Q: What surface of the target does the binder cover?

A: The target is the ganglioside GM2 activator from Brachionus. A 64-residue minibinder with three helices covers a largely hydrophobic stretch of strands and loops, along with an arginine and a nearby loop tryptophan. All structures and changes in binding described here are computed predictions, not experimental observations.

Q: Here is the target sequence: MLKAICFLAAISAVFAQTKLQWSLCGTSVLQIDNLDVGSMPITHPGQMPFILSGKSIRDIRGAVRSDIQIKRTVNGITLPITCYLVNGNQVGSCVYPDLCLLLKSVLGYEQSNCPQNLIDNDIDCTCPFKIPKRSLDISTVADLPDASTTPIQWIGSGAFDVTIKANDAVGTISCLNLKFSVKPK

And here is the starting binder: MSKEKVKEIMEEIGKEFPGLNEKKKKAFEIFKEKVLQYDENASEEEFKKKIKELFEEFMKQIQQ

Computed backbone of the complex, before any changes:
Amino acid sequence: MLKAICFLAAISAVFAQTKLQWSLCGTSVLQIDNLDVGSMPITHPGQMPFILSGKSIRDIRGAVRSDIQIKRTVNGITLPITCYLVNGNQVGSCVYPDLCLLLKSVLGYEQSNCPQNLIDNDIDCTCPFKIPKRSLDISTVADLPDASTTPIQWIGSGAFDVTIKANDAVGTISCLNLKFSVKPK
Amino acid sequence: MSKEKVKEIMEEIGKEFPGLNEKKKKAFEIFKEKVLQYDENASEEEFKKKIKELFEEFMKQIQQ
């Protein structure tokens, strides 16, 4: 009995997630063949690979309204992240009127510093989104800041379950579920 | 579960609620006190269940 309990505890420790888990939770204009951000946990500060291959089956043009729902697990306890404001800006599990503006505020990308690999896929880092109907073969690196220097301290550690339901003026773009973990370096 | 680990858990949960007004900060401190006072002899599963229960009570207080 005692030896079996110790063995089961050791097995539980081995089941830690090693890669991003992603899935589509509905029909999607953005068809994803591969999405990869490297090993789990994602560490910060530092560089994180971003690999996305697939295709968009129509032009995605204009504001992309996104319902983002976030659950965070710390020490085996899973709780939802609420929607709140930081300096007038939405943070957490909110409906965002334009996903492009959210990503710009988080990642700091704009036309002047747009990664070349995005430009090679006809994505110019301007808002609102202009993502053409085409194959996508993105392989780039995101520079992650130290989360302790941000107003969003909780993002720097834990296991995350994120669902993104995205729509534009034409209709539904995607429903994407992401499971990943984050830890400071 | 040790008192130190419980304090770490509550600190992490608290990071999710920046900018609470004084009334809501009191509600969070009551939530924290109830968790710290929970039966130290409870199993880890019972403890996690209690935290979720107390968290739901806290959320009701701050969302009205």
């Amino acid at each position: 009995m005692l030896k079996a309990i110790c063995f089961l505890a050791a097995i539980s420790a081995v089941f830690a997630q090693t890669k991003l888990q992603w899935s589509l939770c509905g029909t999607s204009v953005l068809q994803i063949d591969n999405l990869d951000v490297g090993s789990m946990p994602i560490t910060h500060p530092g560089q994180m690979p971003f690999i996305l291959s697939g295709k968009s089956i129509r032009d995605i043009r204009g504001a992309v309204r996104s319902d983002i729902q976030i659950k965070r697990t710390v020490n085996g306890i899973t709780l939802p992240i609420t929607c709140y404001l930081v300096n007038g800006n939405q943070v957490g599990s909110c409906v965002y009127p334009d996903l492009c503006l959210l990503l710009k505020s988080v990642l700091g990308y704009e036309q002047s510093n747009c990664p070349q690999n995005l430009i090679d896929n006809d994505i110019d880092c301007t808002c609102p989104f202009k993502i053409p109907k085409r194959s996508l073969d993105i392989s780039t690196v995101a520079d992650l800041p130290d989360a302790s220097t941000t107003p969003i301290q909780w993002i720097g550690s834990g296991a995350f379950d994120v669902t993104i339901k995205a729509n534009d003026a034409v209709g539904t773009i995607s429903c994407l579920n992401l499971k990943f973990s984050v830890k400071p370096k | 579960m040790s008192k130190e680990k419980v304090k770490e858990i509550m600190e992490e949960i608290g990071k999710e609620f920046p900018g609470l007004n004084e009334k809501k900060k009191k509600a969070f401190e009551i939530f924290k006190e109830k968790v710290l006072q929970y039966d130290e002899n409870a199993s880890e599963e019972e403890f996690k269940k209690k935290i979720k229960e107390l968290f739901e009570e806290f959320m009701k207080q701050i969302q009205q």

How do they meet?

A: On the binder's first helix, I9 rests against target N75 and I77, and I13 against L79. Binder E12 forms a salt bridge and a backbone hydrogen bond with target R72, touches V74 and hydrogen bonds to S157. In the following loop, K15 meets target W154, E16 pairs with R72 and touches I81 and W154, and P18 meets Y84. From the third helix, K48, I51, F55 and M59 cover target G76, I77, L79, P80 and T82.

Throughout, residues numbered 72 or higher are the target's, and the others are the binder's. Each mutant is compared with its parent, the best design so far.

Q: What happens with I9→A, E12→N and I51→V together?

A: The mutant is inferior by the score. A9 loses I77 and only grazes N75, N12 keeps none of the glutamate's contacts, and V51 still reaches I77. The binder shifts, bringing F17 against Y84 and W154 while I13 leaves L79. Shorter side chains probably loosen the first helix's hold, though no substitution is tested alone.

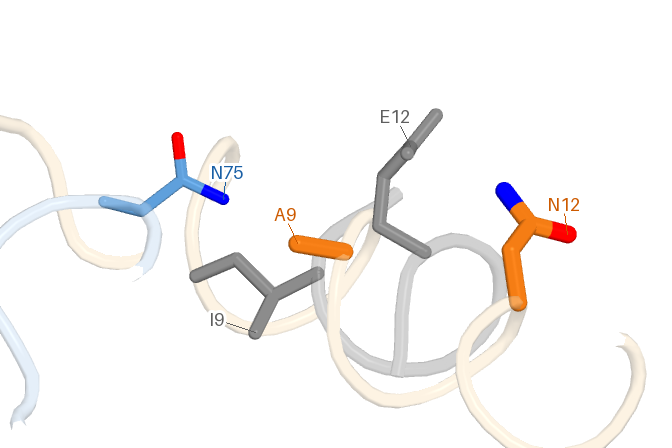
E12→N and I9→A near target N75, with the parent laid onto the new pose, old side chains in gray, new ones in orange and target residues in blue. Only one of the repeated predictions is pictured each time, with dashes for its possible hydrogen bonds; the text follows the consensus of the predictions, so the two can differ.

Q: And I9→V with F55→L?

A: By the score, this pair is far inferior. In the parent, I9 covers N75 and I77, and F55 covers L79 and P80. Both replacements offer less hydrophobic surface, but the mutant has no reliable placement on the target, so contacts cannot explain the drop.

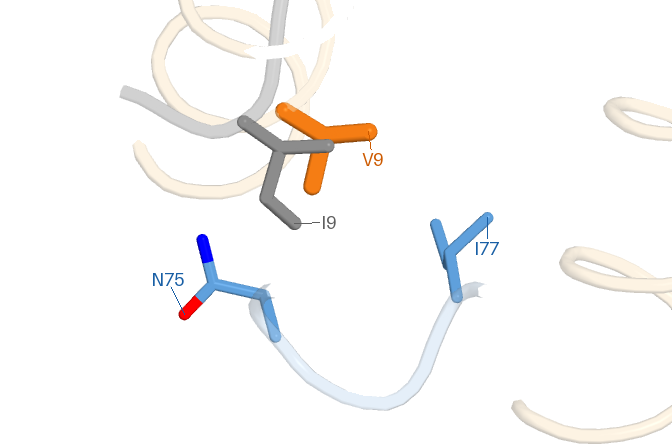
I9→V beside target N75 and I77.

Q: What does E16→Y do in the loop?

A: It gives a design inferior by the score. Tyrosine keeps I81 and W154, lies against R72 and hydrogen bonds to it, and adds a backbone hydrogen bond with Y84. However, the salt bridge goes, as do E12's backbone bond to R72 and K15's contact with W154. The additions apparently do not repay those losses.

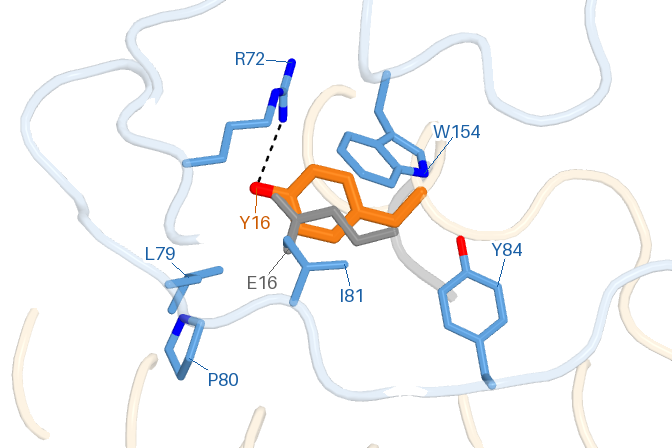
E16→Y among target R72, L79, P80, I81, Y84 and W154.

Q: How about I13→Y on the first helix?

A: That mutant is far inferior by the score, and no dependable binding arrangement emerges. The isoleucine sits against L79, and a larger ring with a polar tip may fit poorly in that hydrophobic spot.

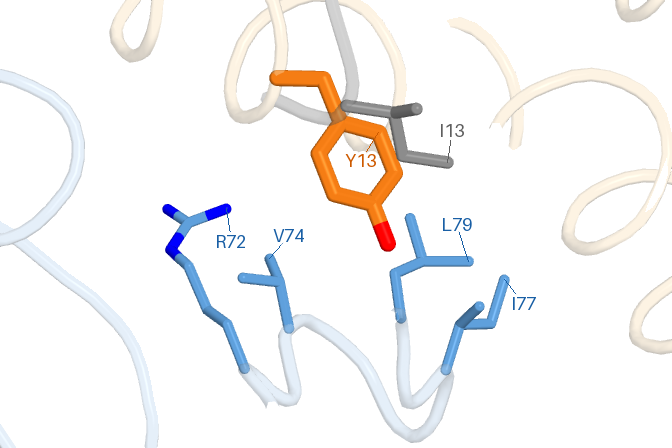
I13→Y with target R72, V74, I77 and L79.

Q: What comes of E12→D?

A: It is about level by the score, so the parent stays. The shorter aspartate retains the R72 salt bridge but gives up the backbone bond, V74 and S157, while K15 leaves W154. This suggests that those extra contacts add little in this parent.

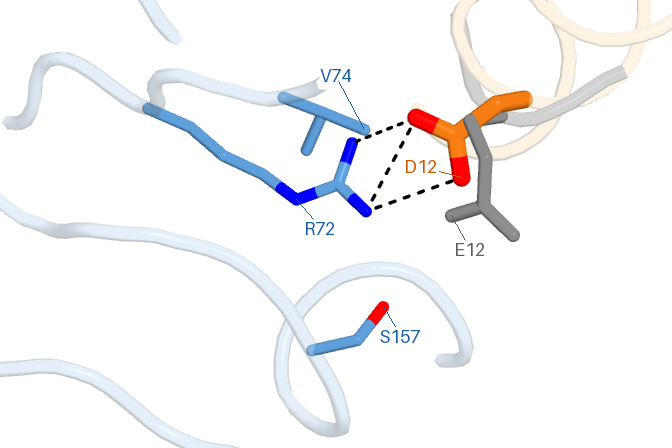
E12→D with target R72, V74 and S157.

Q: What about I9→L, with K34→H and V35→G on the second helix?

A: The score is essentially unchanged, and none is carried forward. The binder does sit differently, though. L9 loses its hold on N75 and I77, while positions 34 and 35, previously without lasting contacts, now meet the target. H34 makes backbone-mediated hydrogen bonds with R72 and V74 and lies against V74, I77 and L79, and G35 brushes Q153. Another helix can apparently cover this patch, with no predicted advantage.

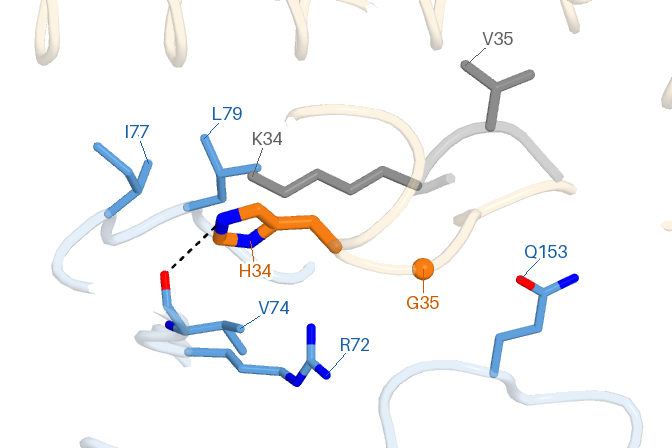
K34→H and V35→G near target R72, V74, I77, L79 and Q153, with the parent laid onto the new pose.

Q: How does E16→R fare?

A: It is far inferior by the score, with no trustworthy placement. The parent's glutamate pairs with R72 beside I81 and W154. Arginine would bring two positive charges together there, so repulsion is a plausible cause.

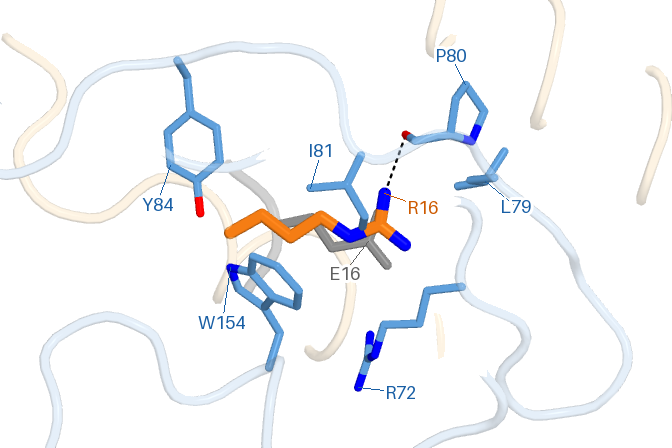
E16→R among target R72, L79, P80, I81, Y84 and W154.

Q: And I9→T with F55→L?

A: This one roughly ties by the score, leaving the parent in place. T9 loses I77 but touches N75 and hydrogen bonds to it, and L55 keeps L79 while losing P80. Leucine at 55 is therefore tolerable in some settings. The mutant differs from the earlier valine pair only at position 9, so threonine's hydroxyl may compensate for the lost packing.

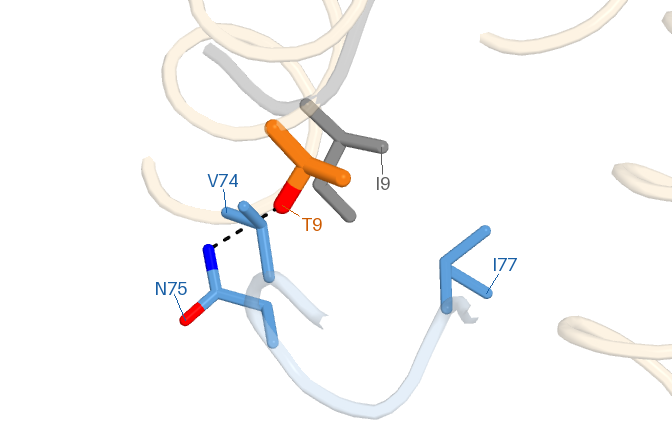
I9→T beside target V74, N75 and I77.

Q: What does E12→Q give?

A: A mutant superior by the score, which becomes the parent. The neutral glutamine keeps the backbone bond to R72 and hydrogen bonds to N75, giving up the salt bridge, V74 and S157. The binder shifts, so that I13 gains a backbone bond with R72 and F17 settles against Y84 and W154. Meanwhile I9 leaves I77, K15 leaves W154 and E16 loses its salt bridge. The new hydrogen bonds and aromatic packing seem to outweigh both charge pairs.

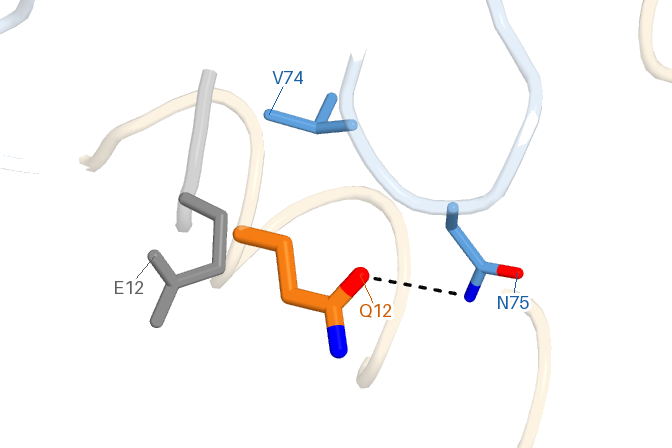
E12→Q near target V74 and N75, with the previous parent laid onto the new pose.

Q: With Q12 in place, what about I13→F and F55→I?

A: The result is far inferior by the score, and its position on the target is uncertain. Both parent residues touch L79, with I13 also bonding to R72 through the backbone and F55 reaching I81. Exchanging their shapes may spoil the fit around L79. That echoes I13→Y, although either substitution could be responsible here.

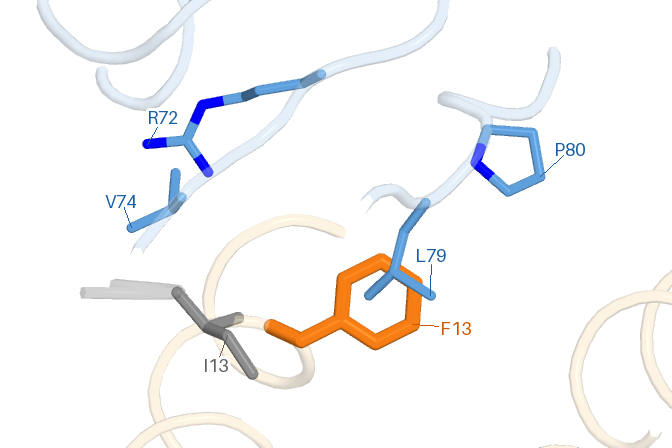
I13→F with target R72, V74, L79 and P80.

Q: What follows from F17→P, K24→Q and I62→Y?

A: The combination is superior by the score, and all three pass into the parent. In the loop, P17 keeps the phenylalanine's contacts with Y84 and W154. On the third helix, Y62 still lies against Y84 and adds hydrogen bonds to the backbone of C83 and L85, which an isoleucine side chain cannot make. Position 24, on the second helix, has no stable contact before or after.

Elsewhere, I9 regains I77, and Q12 trades its earlier bonds for a new hydrogen bond to R72 and contact with V74. I13 loses its backbone bond. The tyrosine is an appealing explanation for the gain, but its share is not isolated.

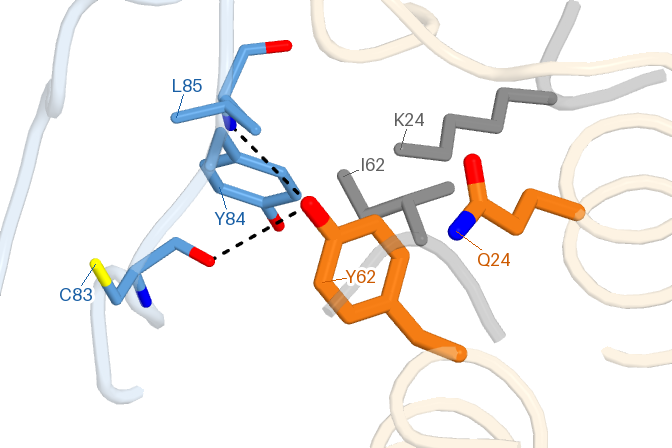
I62→Y and K24→Q, with target C83, Y84 and L85.

Q: How do Q12→R, E16→I and K52→N fare?

A: They are far inferior by the score and yield no credible complex. In the parent, Q12 bonds to R72 and touches V74, E16 grazes W154, and K52 on the third helix skims T78 and L79. An arginine facing R72 may be repelled, but the other two substitutions could matter as much.

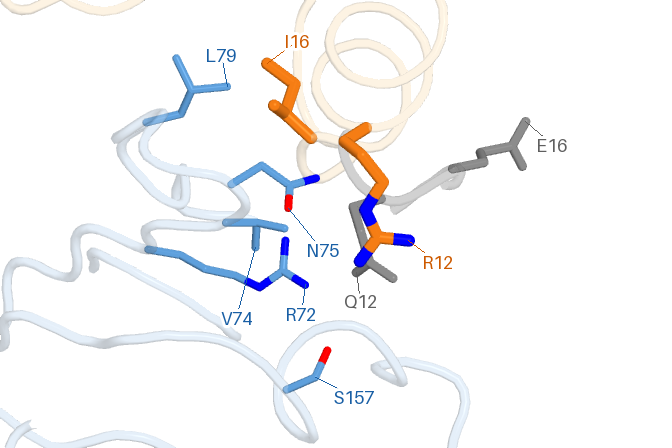
Q12→R and E16→I with target R72, V74, N75, L79 and S157.

Q: And P18→A in the loop?

A: By the score, it is far inferior. Proline nestles against V86 and W154, whereas alanine only brushes V86, P151 and Q153. The binder shifts: Q12 moves from R72 and V74 to N75, I13 regains its backbone bond, and K15 loses W154. The proline ring probably provides both packing surface and a constraint on the loop's shape.

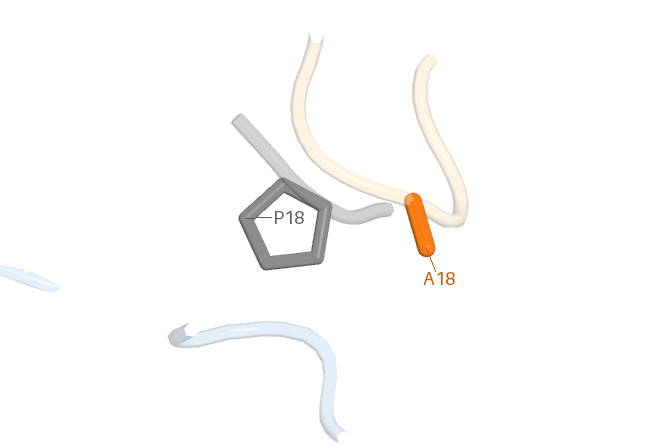
P18→A with the parent laid onto the new pose and no target residue close enough to draw.

Q: What is the effect of E16→D?

A: The mutant is far inferior by the score and cannot be placed reliably. E16 only grazes W154 in this parent, so its contacts do not explain the loss. Since aspartate keeps the charge, side-chain length or loop conformation may matter.

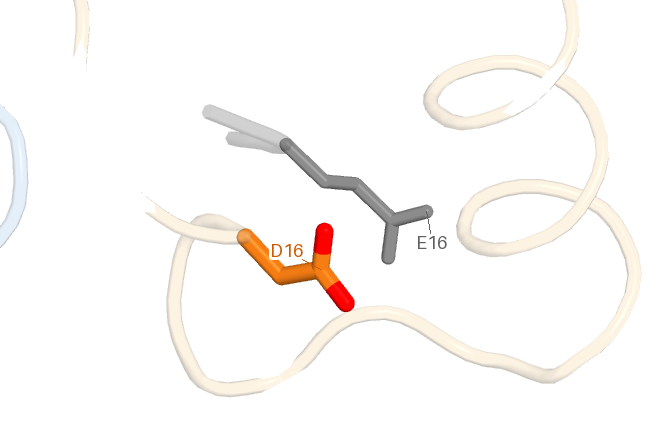
E16→D, with no target residue near enough to be shown.

Q: And E16→H?

A: This too is far inferior by the score, with no convincing bound arrangement. Histidine replaces a flexible acid at the edge of W154 with a mostly neutral ring. Tyrosine, arginine and aspartate also lose ground, which suggests that the loop needs glutamate's particular combination of reach and charge.

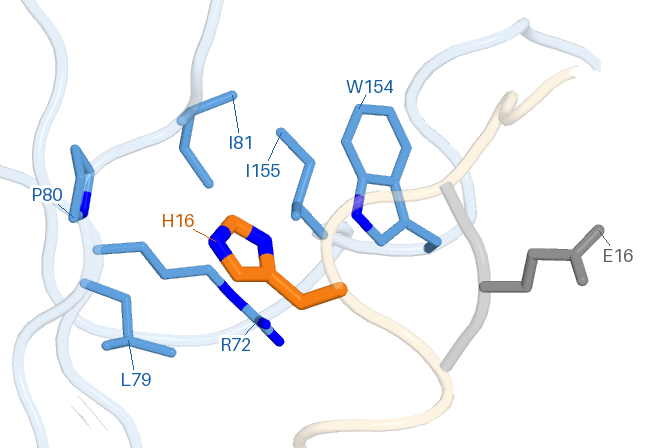
E16→H laid onto the parent's pose, with target R72, L79, P80, I81, W154 and I155.

Q: What happens with V35→I and F55→H?

A: This pair is superior by the score and is carried forward. H55 lies against L79 and P80 as the phenylalanine does, preserving a flat ring while adding polarity. Neither residue at 35 makes lasting contact with the target. F58 gains contact with Y84, and Y62 loses its bond to C83. A small adjustment in helix packing may help, but the contacts do not show which substitution matters.

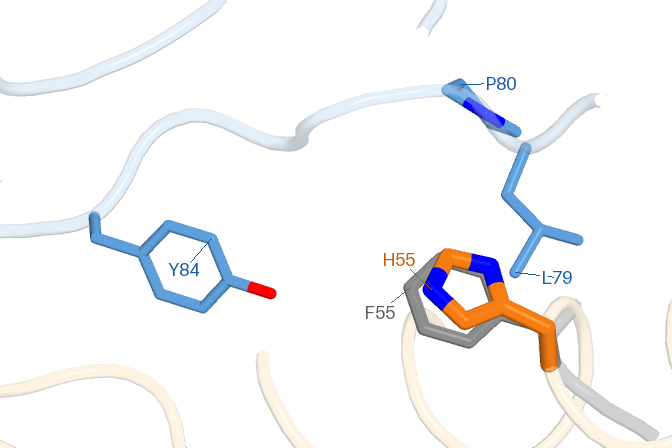
F55→H with target L79, P80 and Y84.

Q: How about Q12→M with I51→S?

A: The score marks it as far inferior, and no reliable complex is predicted. The parent's Q12 hydrogen bonds to R72 and S157 and touches V74, while I51 covers I77 and L79. Methionine lacks the amide and serine lacks the hydrophobic bulk, so either could weaken the modelled interface.

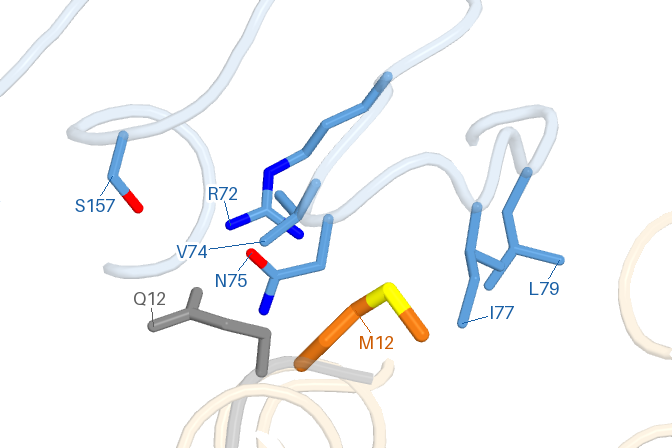
Q12→M with target R72, V74, N75, I77, L79 and S157.

Q: And E16→I, P17→K and I51→V?

A: That mutant is far inferior by the score, with its placement unresolved. In the parent, E16 skims W154, P17 rests on Y84 and W154, and I51 covers I77 and L79. Losing the glutamate, putting a flexible charged residue against the aromatic pair and trimming the isoleucine could each contribute.

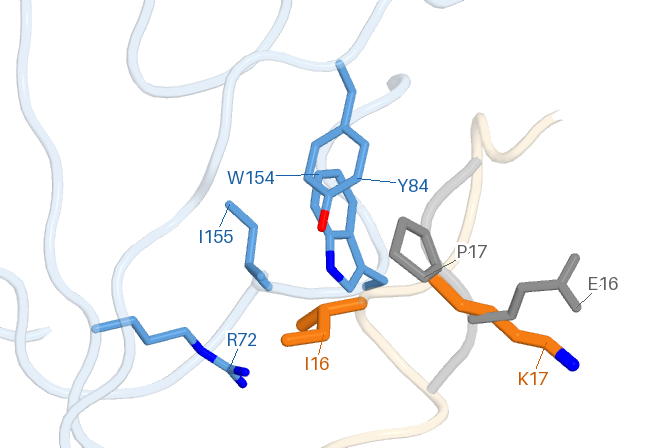
E16→I and P17→K laid onto the parent's pose, with target R72, Y84, W154 and I155.

Q: Which design is best overall?

A: The one carrying E12→Q, F17→P, K24→Q, V35→I, F55→H and I62→Y. It is far superior to the start by the score, and its interface is predicted with confidence.

Its sequence is: MSKEKVKEIMEQIGKEPPGLNEKQKKAFEIFKEKILQYDENASEEEFKKKIKELHEEFMKQYQQ

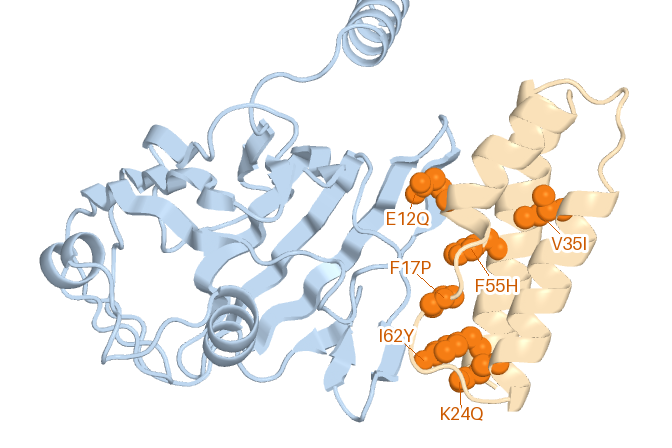
The whole final complex, with the target in pale blue, the binder in pale orange and side chains that differ from the start as orange spheres.

Q: What does this target want from a binder?

A: The predictions favor hydrophobic cover for target V74, I77 and L79, supplied by binder I9, I13 and I51, with a ring such as H55 over L79 and P80. At binder position 12 they favor glutamine, whose neutral amide can hydrogen bond to R72 and S157. Around target Y84, V86 and W154, they favor prolines at 17 and 18, supported by K15, L20 and F58. Tyrosine at 62 adds a bond to the L85 backbone, though P17, H55 and Y62 are each supported only in combination with other substitutions.

The predictions disfavor aromatic residues at 13, alanine at 18 and every tested replacement of E16, even where that glutamate makes little direct contact. Mutants with arginine or methionine at 12, or a smaller residue at 51, also fare poorly, although each carries other changes that may share the blame.